# Interface substitutions in a minibinder against an archaeal NifU-like protein

The starting design is a 94-residue minibinder that rests mainly through its third and fourth helices on an archaeal NifU-like protein involved in Fe-S cluster formation.

Target: MYGDRLMDHYRKPRNQEDPGEDAVEGENPSCGDHVEMSVETEEGRVAEVRHDEDACAVCTAAASIVSEEAAGMDVEDALDADHNWMEGELGTELSPMRRKCGMLPLKTLQKALDS

Starting design: NNSMFGFDGVSFDPEDVARDPATADRVMRVLELMLKNYLRRFGNRPLSEDEVEELFWFMLVELLDGRSALFREQNPELFERMKRRFVEIYRRLQ

Backbone model:
């Protein structure tokens, strides 16, 4: 059903736990969203992503989806993921403003991978 | 644009919603229409109150064009009143 995946991830977020002292922060002042993420890598692959956020429903669900779907990706592929990848995972296209909300977790992960 | 709930191009400024009760009422009317559309397309079982509240959140993201978290942060009492009204609308549609 349309929207069921987003609602499931909002209701039962995966990997939503204290990201620790190495967490990076992502913010979107125009939406009021704030995300923290940490990432562990092994042999050039994403191994584990943790997140915590104070954000709208779409961003919260997106953080859960990103944390689950990024696991097992090559780091290079995770860094190359863009809004097309995120819209595919969300199951919907996003307006320019909603794209900021939906993209914030992916961009925060990418910041963590680059640090 | 393929809206998650079938309404494109309709959005409201959170400040207008907070300052103008008539605008807040218009938002509630649009939310009722979005809910009716959702139930017609996907309503094959009764929803729990929690599920209805989750729908409110996701629909509000569309109507406030991604600024729903800002709206809630700045207007927590109004947000909760609108959420309760949405649950009441759902109950009346049953």

However plausible, the structures and binding effects described here are computed, not measured.

Binder helix 3 lays F58 and V61 on a largely hydrophobic patch around target M7, Y10 and V58. Helix 4 meets the target loops bearing C31 and C56, and the binder's N-terminal loop lies by target Y2. Each mutant is made from, and compared with, the best design so far, called the incumbent. Target residues are always labelled as such.

## Helix 4 and the central patch

The first mutant, E73->K, replaces a helix 4 glutamate that has no stable target contact. The sequence containing it is predicted to bind far more tightly, and it becomes the incumbent. K73 hydrogen-bonds to the backbones of target G32 and D54 and forms a salt bridge with the latter. Exchanging an acid for a hydrogen-bond donor probably suits this acidic site.

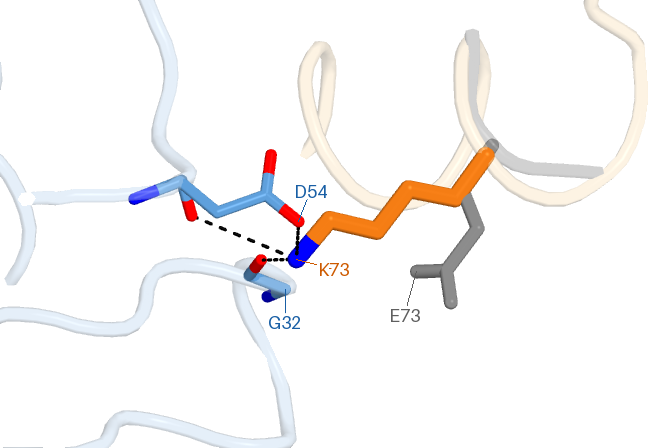
E73->K is shown with the old side chain in gray, the new one in orange, and target G32 and D54 in blue. Here and below, any dashes link polar atoms that lie close in one sampled model; the description keeps to bonds found in a majority of the models.

K73->H replaces that lysine beside target G32 and D54. Predicted binding is about steady, and lysine stays. Histidine keeps the bond to target G32 and packs against it, suggesting that the salt bridge is dispensable.

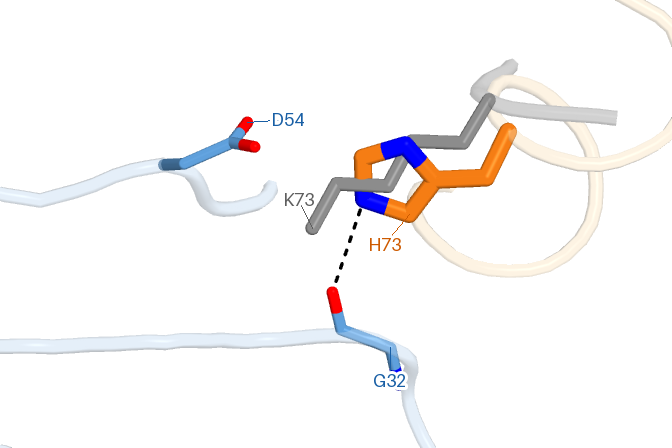
K73->H is shown with target G32 and D54.

N2->H/F58->M/G66->R alters a loop asparagine without lasting contacts, the phenylalanine on the central patch, and a loop glycine grazing target C31, M97, R98 and C101. For this binder, modelled association is strongly disfavored relative to the incumbent. No reliable pose emerges. Lost aromatic packing or crowding at position 66 could be responsible, but the effects cannot be separated.

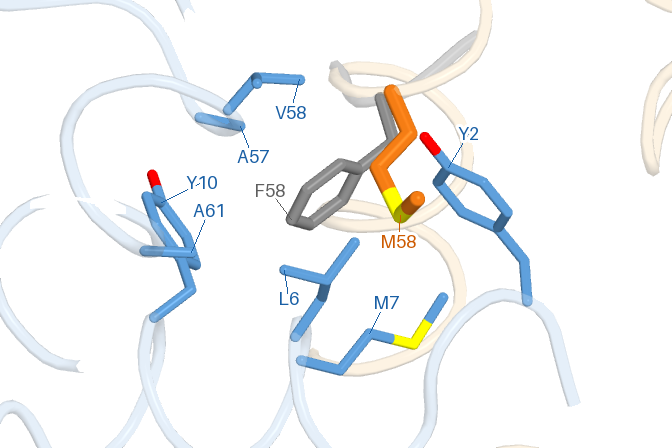
F58->M is overlaid on the earlier pose, with target L6, M7, Y10, A57 and V58.

## The N-terminal loop and helix 4

M4->V shortens a loop residue that rests on target Y2. With it, computed binding comes out about equal to the incumbent's, and methionine is retained. Valine reaches the same tyrosine, so a long side chain seems unnecessary.

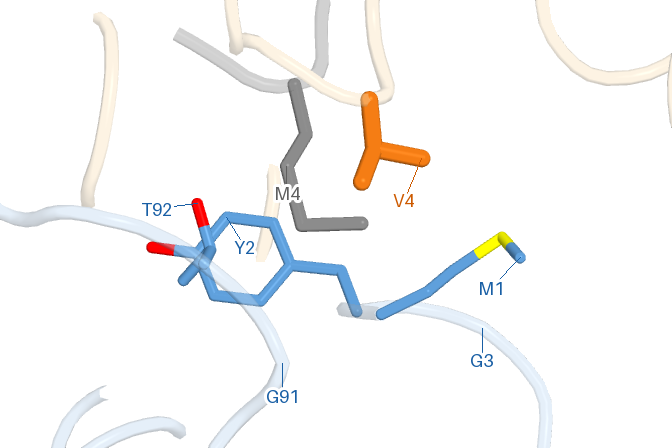
M4->V is shown with target M1, Y2 and T92.

K73->R puts a bulkier cation in place of the lysine linking target G32 and D54. Binding under this substitution is predicted to be impaired. Arginine keeps the salt bridge but loses the backbone bond to target D54, while A69 leaves target G32. Because histidine also lacks that bond at little cost, disturbed packing nearby is the likelier cause.

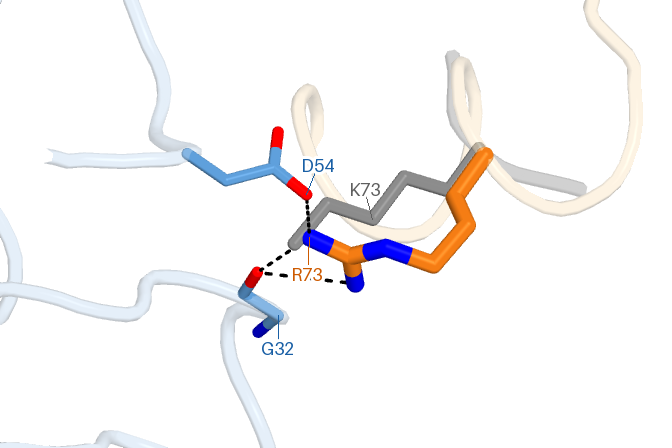
K73->R is shown with target G32 and D54.

F5->V removes a ring that lies against target Y2. If it is applied, binding is expected to go down. Valine only brushes target M1, which M4 now also contacts, and is probably too short to replace the aromatic packing.

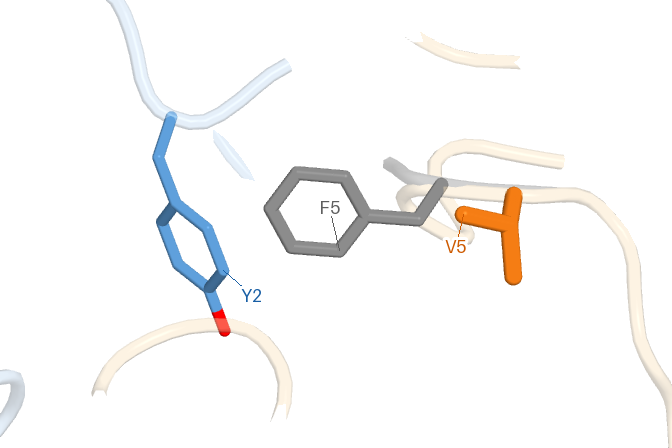
F5->V is shown with target Y2.

N2->M/F5->M/Y38->I changes the same ring, the unengaged N2, and a helix 2 tyrosine skimming target M1, Y2 and M7. This sequence is predicted to bind far more loosely. I38 packs against target M1, but neither new methionine finds a stable contact, and V61 loses target R98. Removing F5 may again contribute.

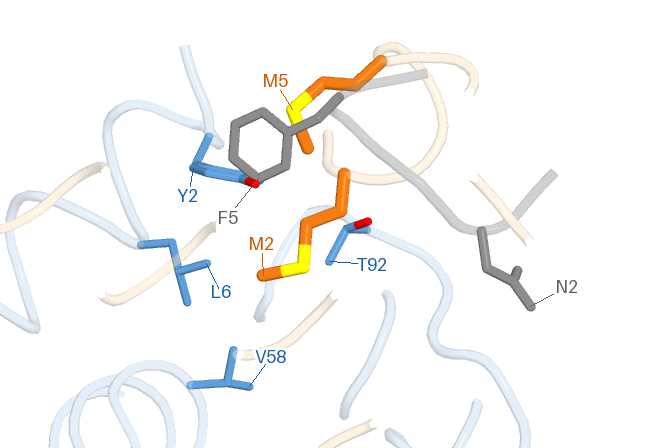
N2->M/F5->M is shown with target Y2, L6, V58 and T92, the old binder overlaid on the new pose.

## Helix 3 and its flanks

F58->L alone replaces the ring seated among target Y2, L6, M7, Y10, A57 and V58. Predicted binding is much lower, and the complex cannot be placed with confidence. Leucine is hydrophobic but probably fills this broad pocket poorly.

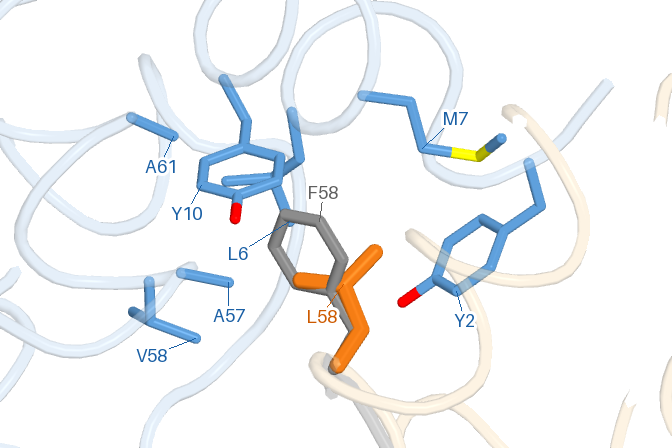
F58->L is shown with target L6, M7, Y10, A57 and V58.

R45->Y changes an arginine in the loop before helix 3 that has no persistent target contact. Modelled association is strongly disfavored relative to the incumbent, with no dependable pose. The contacts do not explain this.

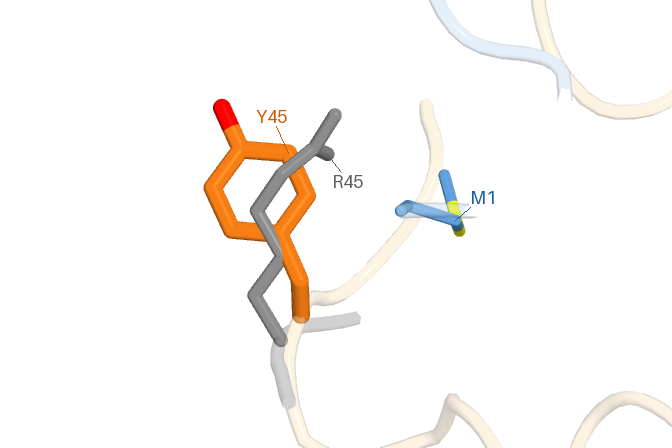
R45->Y is shown with target M1.

L55->K places a charge where helix 3 leans on target M7. Computed binding comes out far weaker than the incumbent's, and the binding mode becomes uncertain. Burying a charged amine against methionine is likely costly.

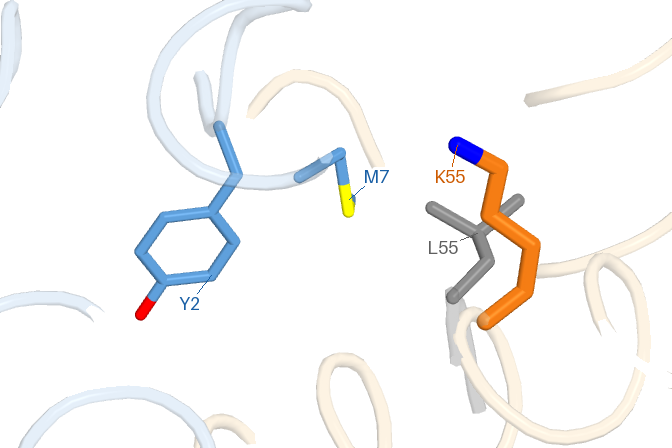
L55->K is shown with target Y2 and M7.

L70->H alters a helix 4 residue whose backbone hydrogen-bonds to that of target C31. Binding is predicted to be severely impaired. The bond persists and M4 gains target L6, so the contacts leave the loss unexplained.

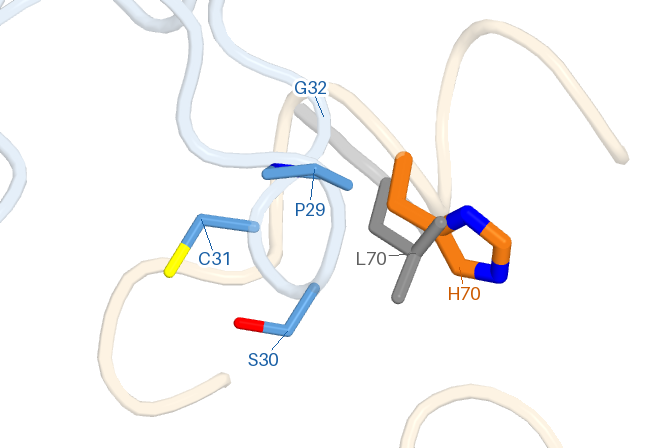
L70->H is shown with target P29, S30, C31 and G32.

E54->A trims a helix 3 glutamate that lies against target Y10 and R11 and forms a salt bridge with the latter. If it is applied, binding is expected to go up sharply, and this mutant becomes the incumbent. Alanine keeps both neighbors and adds target M7, which E51 also reaches, while M4 and F42 gain target L6 and Y2, respectively. A small, helix-favoring residue may allow a closer fit that outweighs the salt bridge.

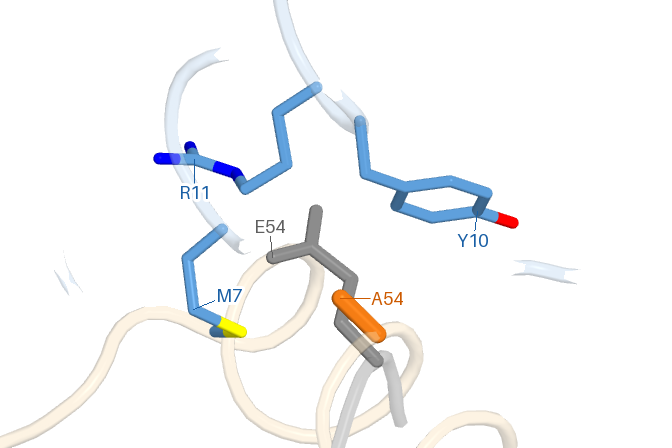
E54->A is shown with target M7, Y10 and R11.

F5->V/W57->V/R67->F changes F5, now without a stable contact; W57 of helix 3, which covers target Y10, A55, C56 and A57; and R67 of helix 4, which touches target C31. This sequence is predicted to bind far more loosely. V57 retains only target Y10 and A57, and F67 spreads over target S30, C31 and M97. The packing just gained by M4, F42 and E51 disappears, although helix 3 adds contacts with target Y2 and M7. The binder may sit differently, but no single substitution can be blamed.

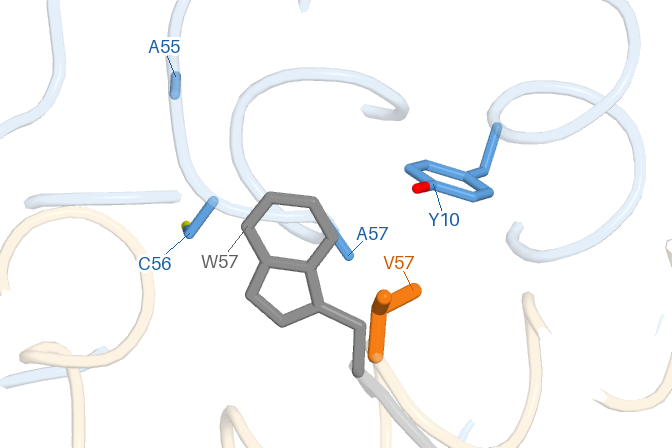
W57->V is shown with target Y10, A55, C56 and A57.

F58->Y adds a hydroxyl to the ring now enclosed by target L6, M7, Y10, A57, V58 and A61. Predicted binding is much lower. Tyrosine hydrogen-bonds to the backbone of target L6 but loses target M7, Y10 and A61, and A54 loses target R11. The pocket appears to select for both the shape and the nonpolar character of phenylalanine.

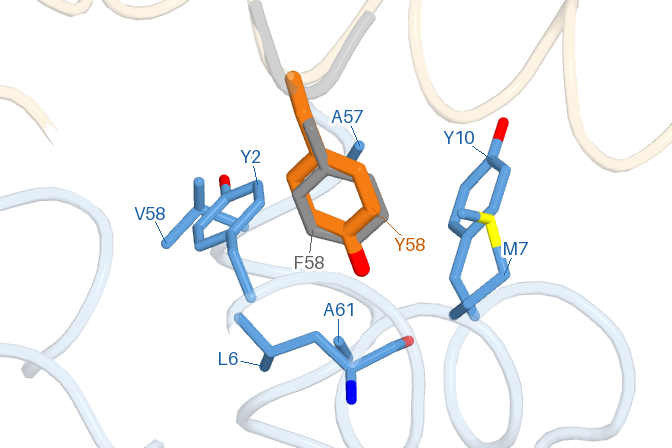
F58->Y is shown with target L6, M7, Y10, A57, V58 and A61.

F42->L/S48->A/W57->A reduces a helix 2 ring on target M1 and Y2, a loop serine grazing target R11, and the tryptophan over target Y10 and A55 to A57. Modelled association is favored over the incumbent, and all three substitutions are carried forward. L42 only skims target M1, A48 has no lasting contact, and binder A57 keeps target Y10. Elsewhere, N2 bonds to target T92, while R41 and L55 meet target M1 and M7, respectively, and E51 leaves the latter. Reduced bulk may let the binder settle better, though the credit cannot be divided.

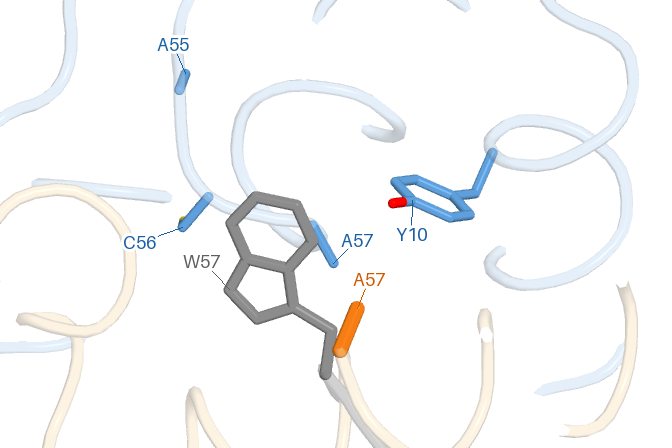
W57->A is shown with target Y10, A55, C56 and A57.

## Contacts with the target loops

R72->Y replaces a helix 4 arginine that forms a salt bridge with target D54 and bonds to the backbone of target A55. Computed binding comes out about equal to the incumbent's, and arginine stays. Tyrosine hydrogen-bonds to both partners and packs against target A55, again suggesting that a neutral donor can serve here.

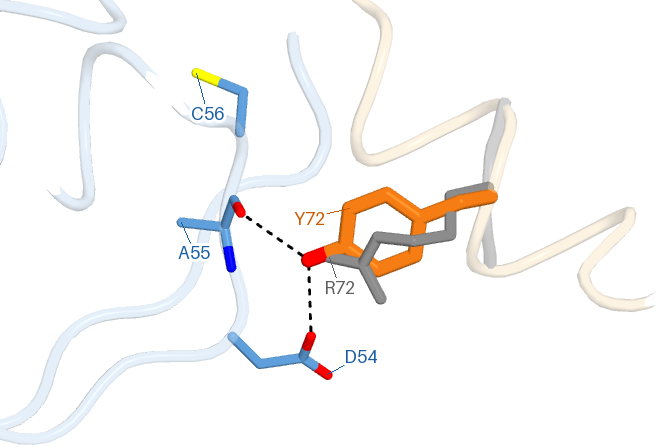
R72->Y is shown with target D54, A55 and C56.

S3->W enlarges a loop residue whose backbone bonds to target Y2. Binding is predicted to be roughly preserved, and serine is kept. Tryptophan maintains that bond and reaches target L6, V58 and T92. Lost contacts from N2, M4 and D65 may offset the added packing.

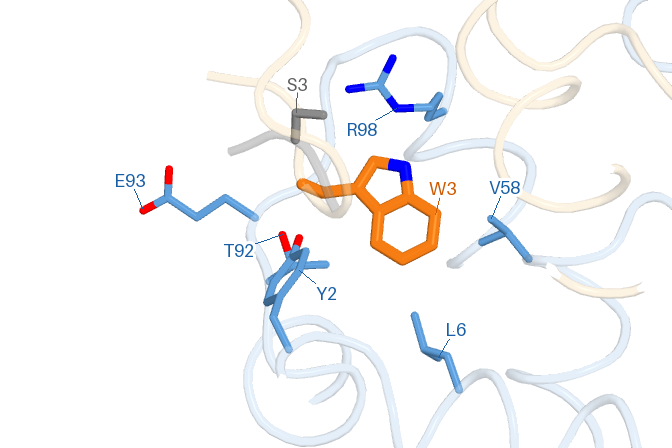
S3->W is shown with target Y2, L6, V58 and T92.

A69->R lengthens a helix 4 residue tucked against target G32, A55 and C56. If it is applied, binding is expected to go down steeply. Arginine bonds to target G32 and D54 and adds a salt bridge, but L70 and K73 lose their bonds to the backbones of target C31 and G32, respectively. Its bulk probably pushes the helix away from that loop.

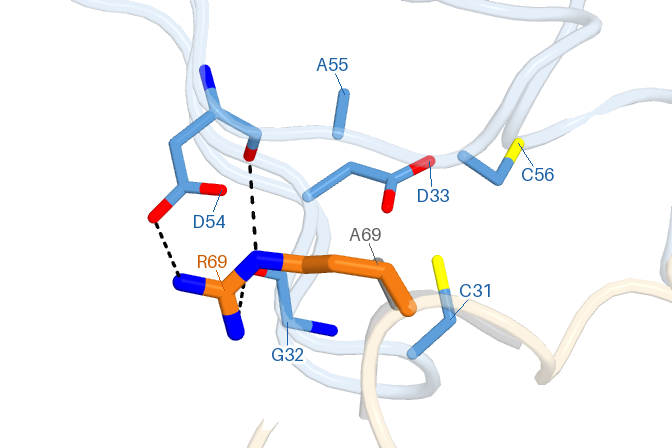
A69->R is shown with target C31, G32, D54, A55 and C56.

## The whole interface

The best design overall carries F42->L/S48->A/E54->A/W57->A/E73->K. It has a confidently modelled interface and is predicted to bind far better than the start.

Final design: NNSMFGFDGVSFDPEDVARDPATADRVMRVLELMLKNYLRRLGNRPLAEDEVEALFAFMLVELLDGRSALFRKQNPELFERMKRRFVEIYRRLQ

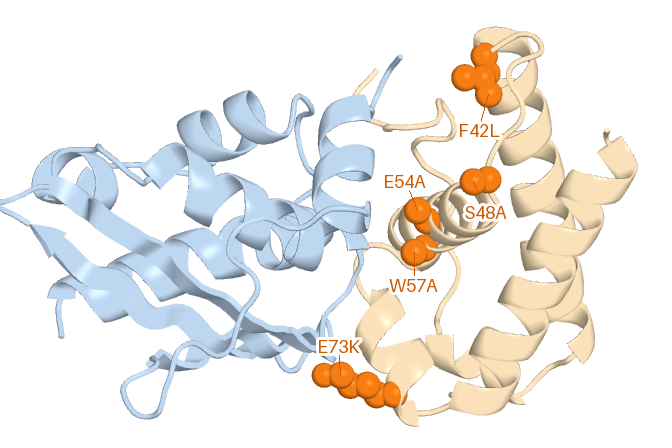
The final complex shows the target in pale blue, the binder in pale orange, and side chains that differ from the start as orange spheres.

The predictions favor phenylalanine at binder position 58, flanked by nonpolar L55 and V61, with alanine at 54 facing target M7, Y10 and R11. Alanine also suits 57, at least alongside L42 and A48. On helix 4, they favor a small residue at 69, leucine at 70, and hydrogen-bond donors toward target G32 and D54: arginine or tyrosine at 72, and lysine or histidine at 73. Positions 3 and 4 appear tolerant, whereas F5 and R45 are best retained. The predictions disfavor reshaping F58, placing lysine at 55, using glutamate or arginine at 73, and adding bulk at 69, even when that creates new polar contacts.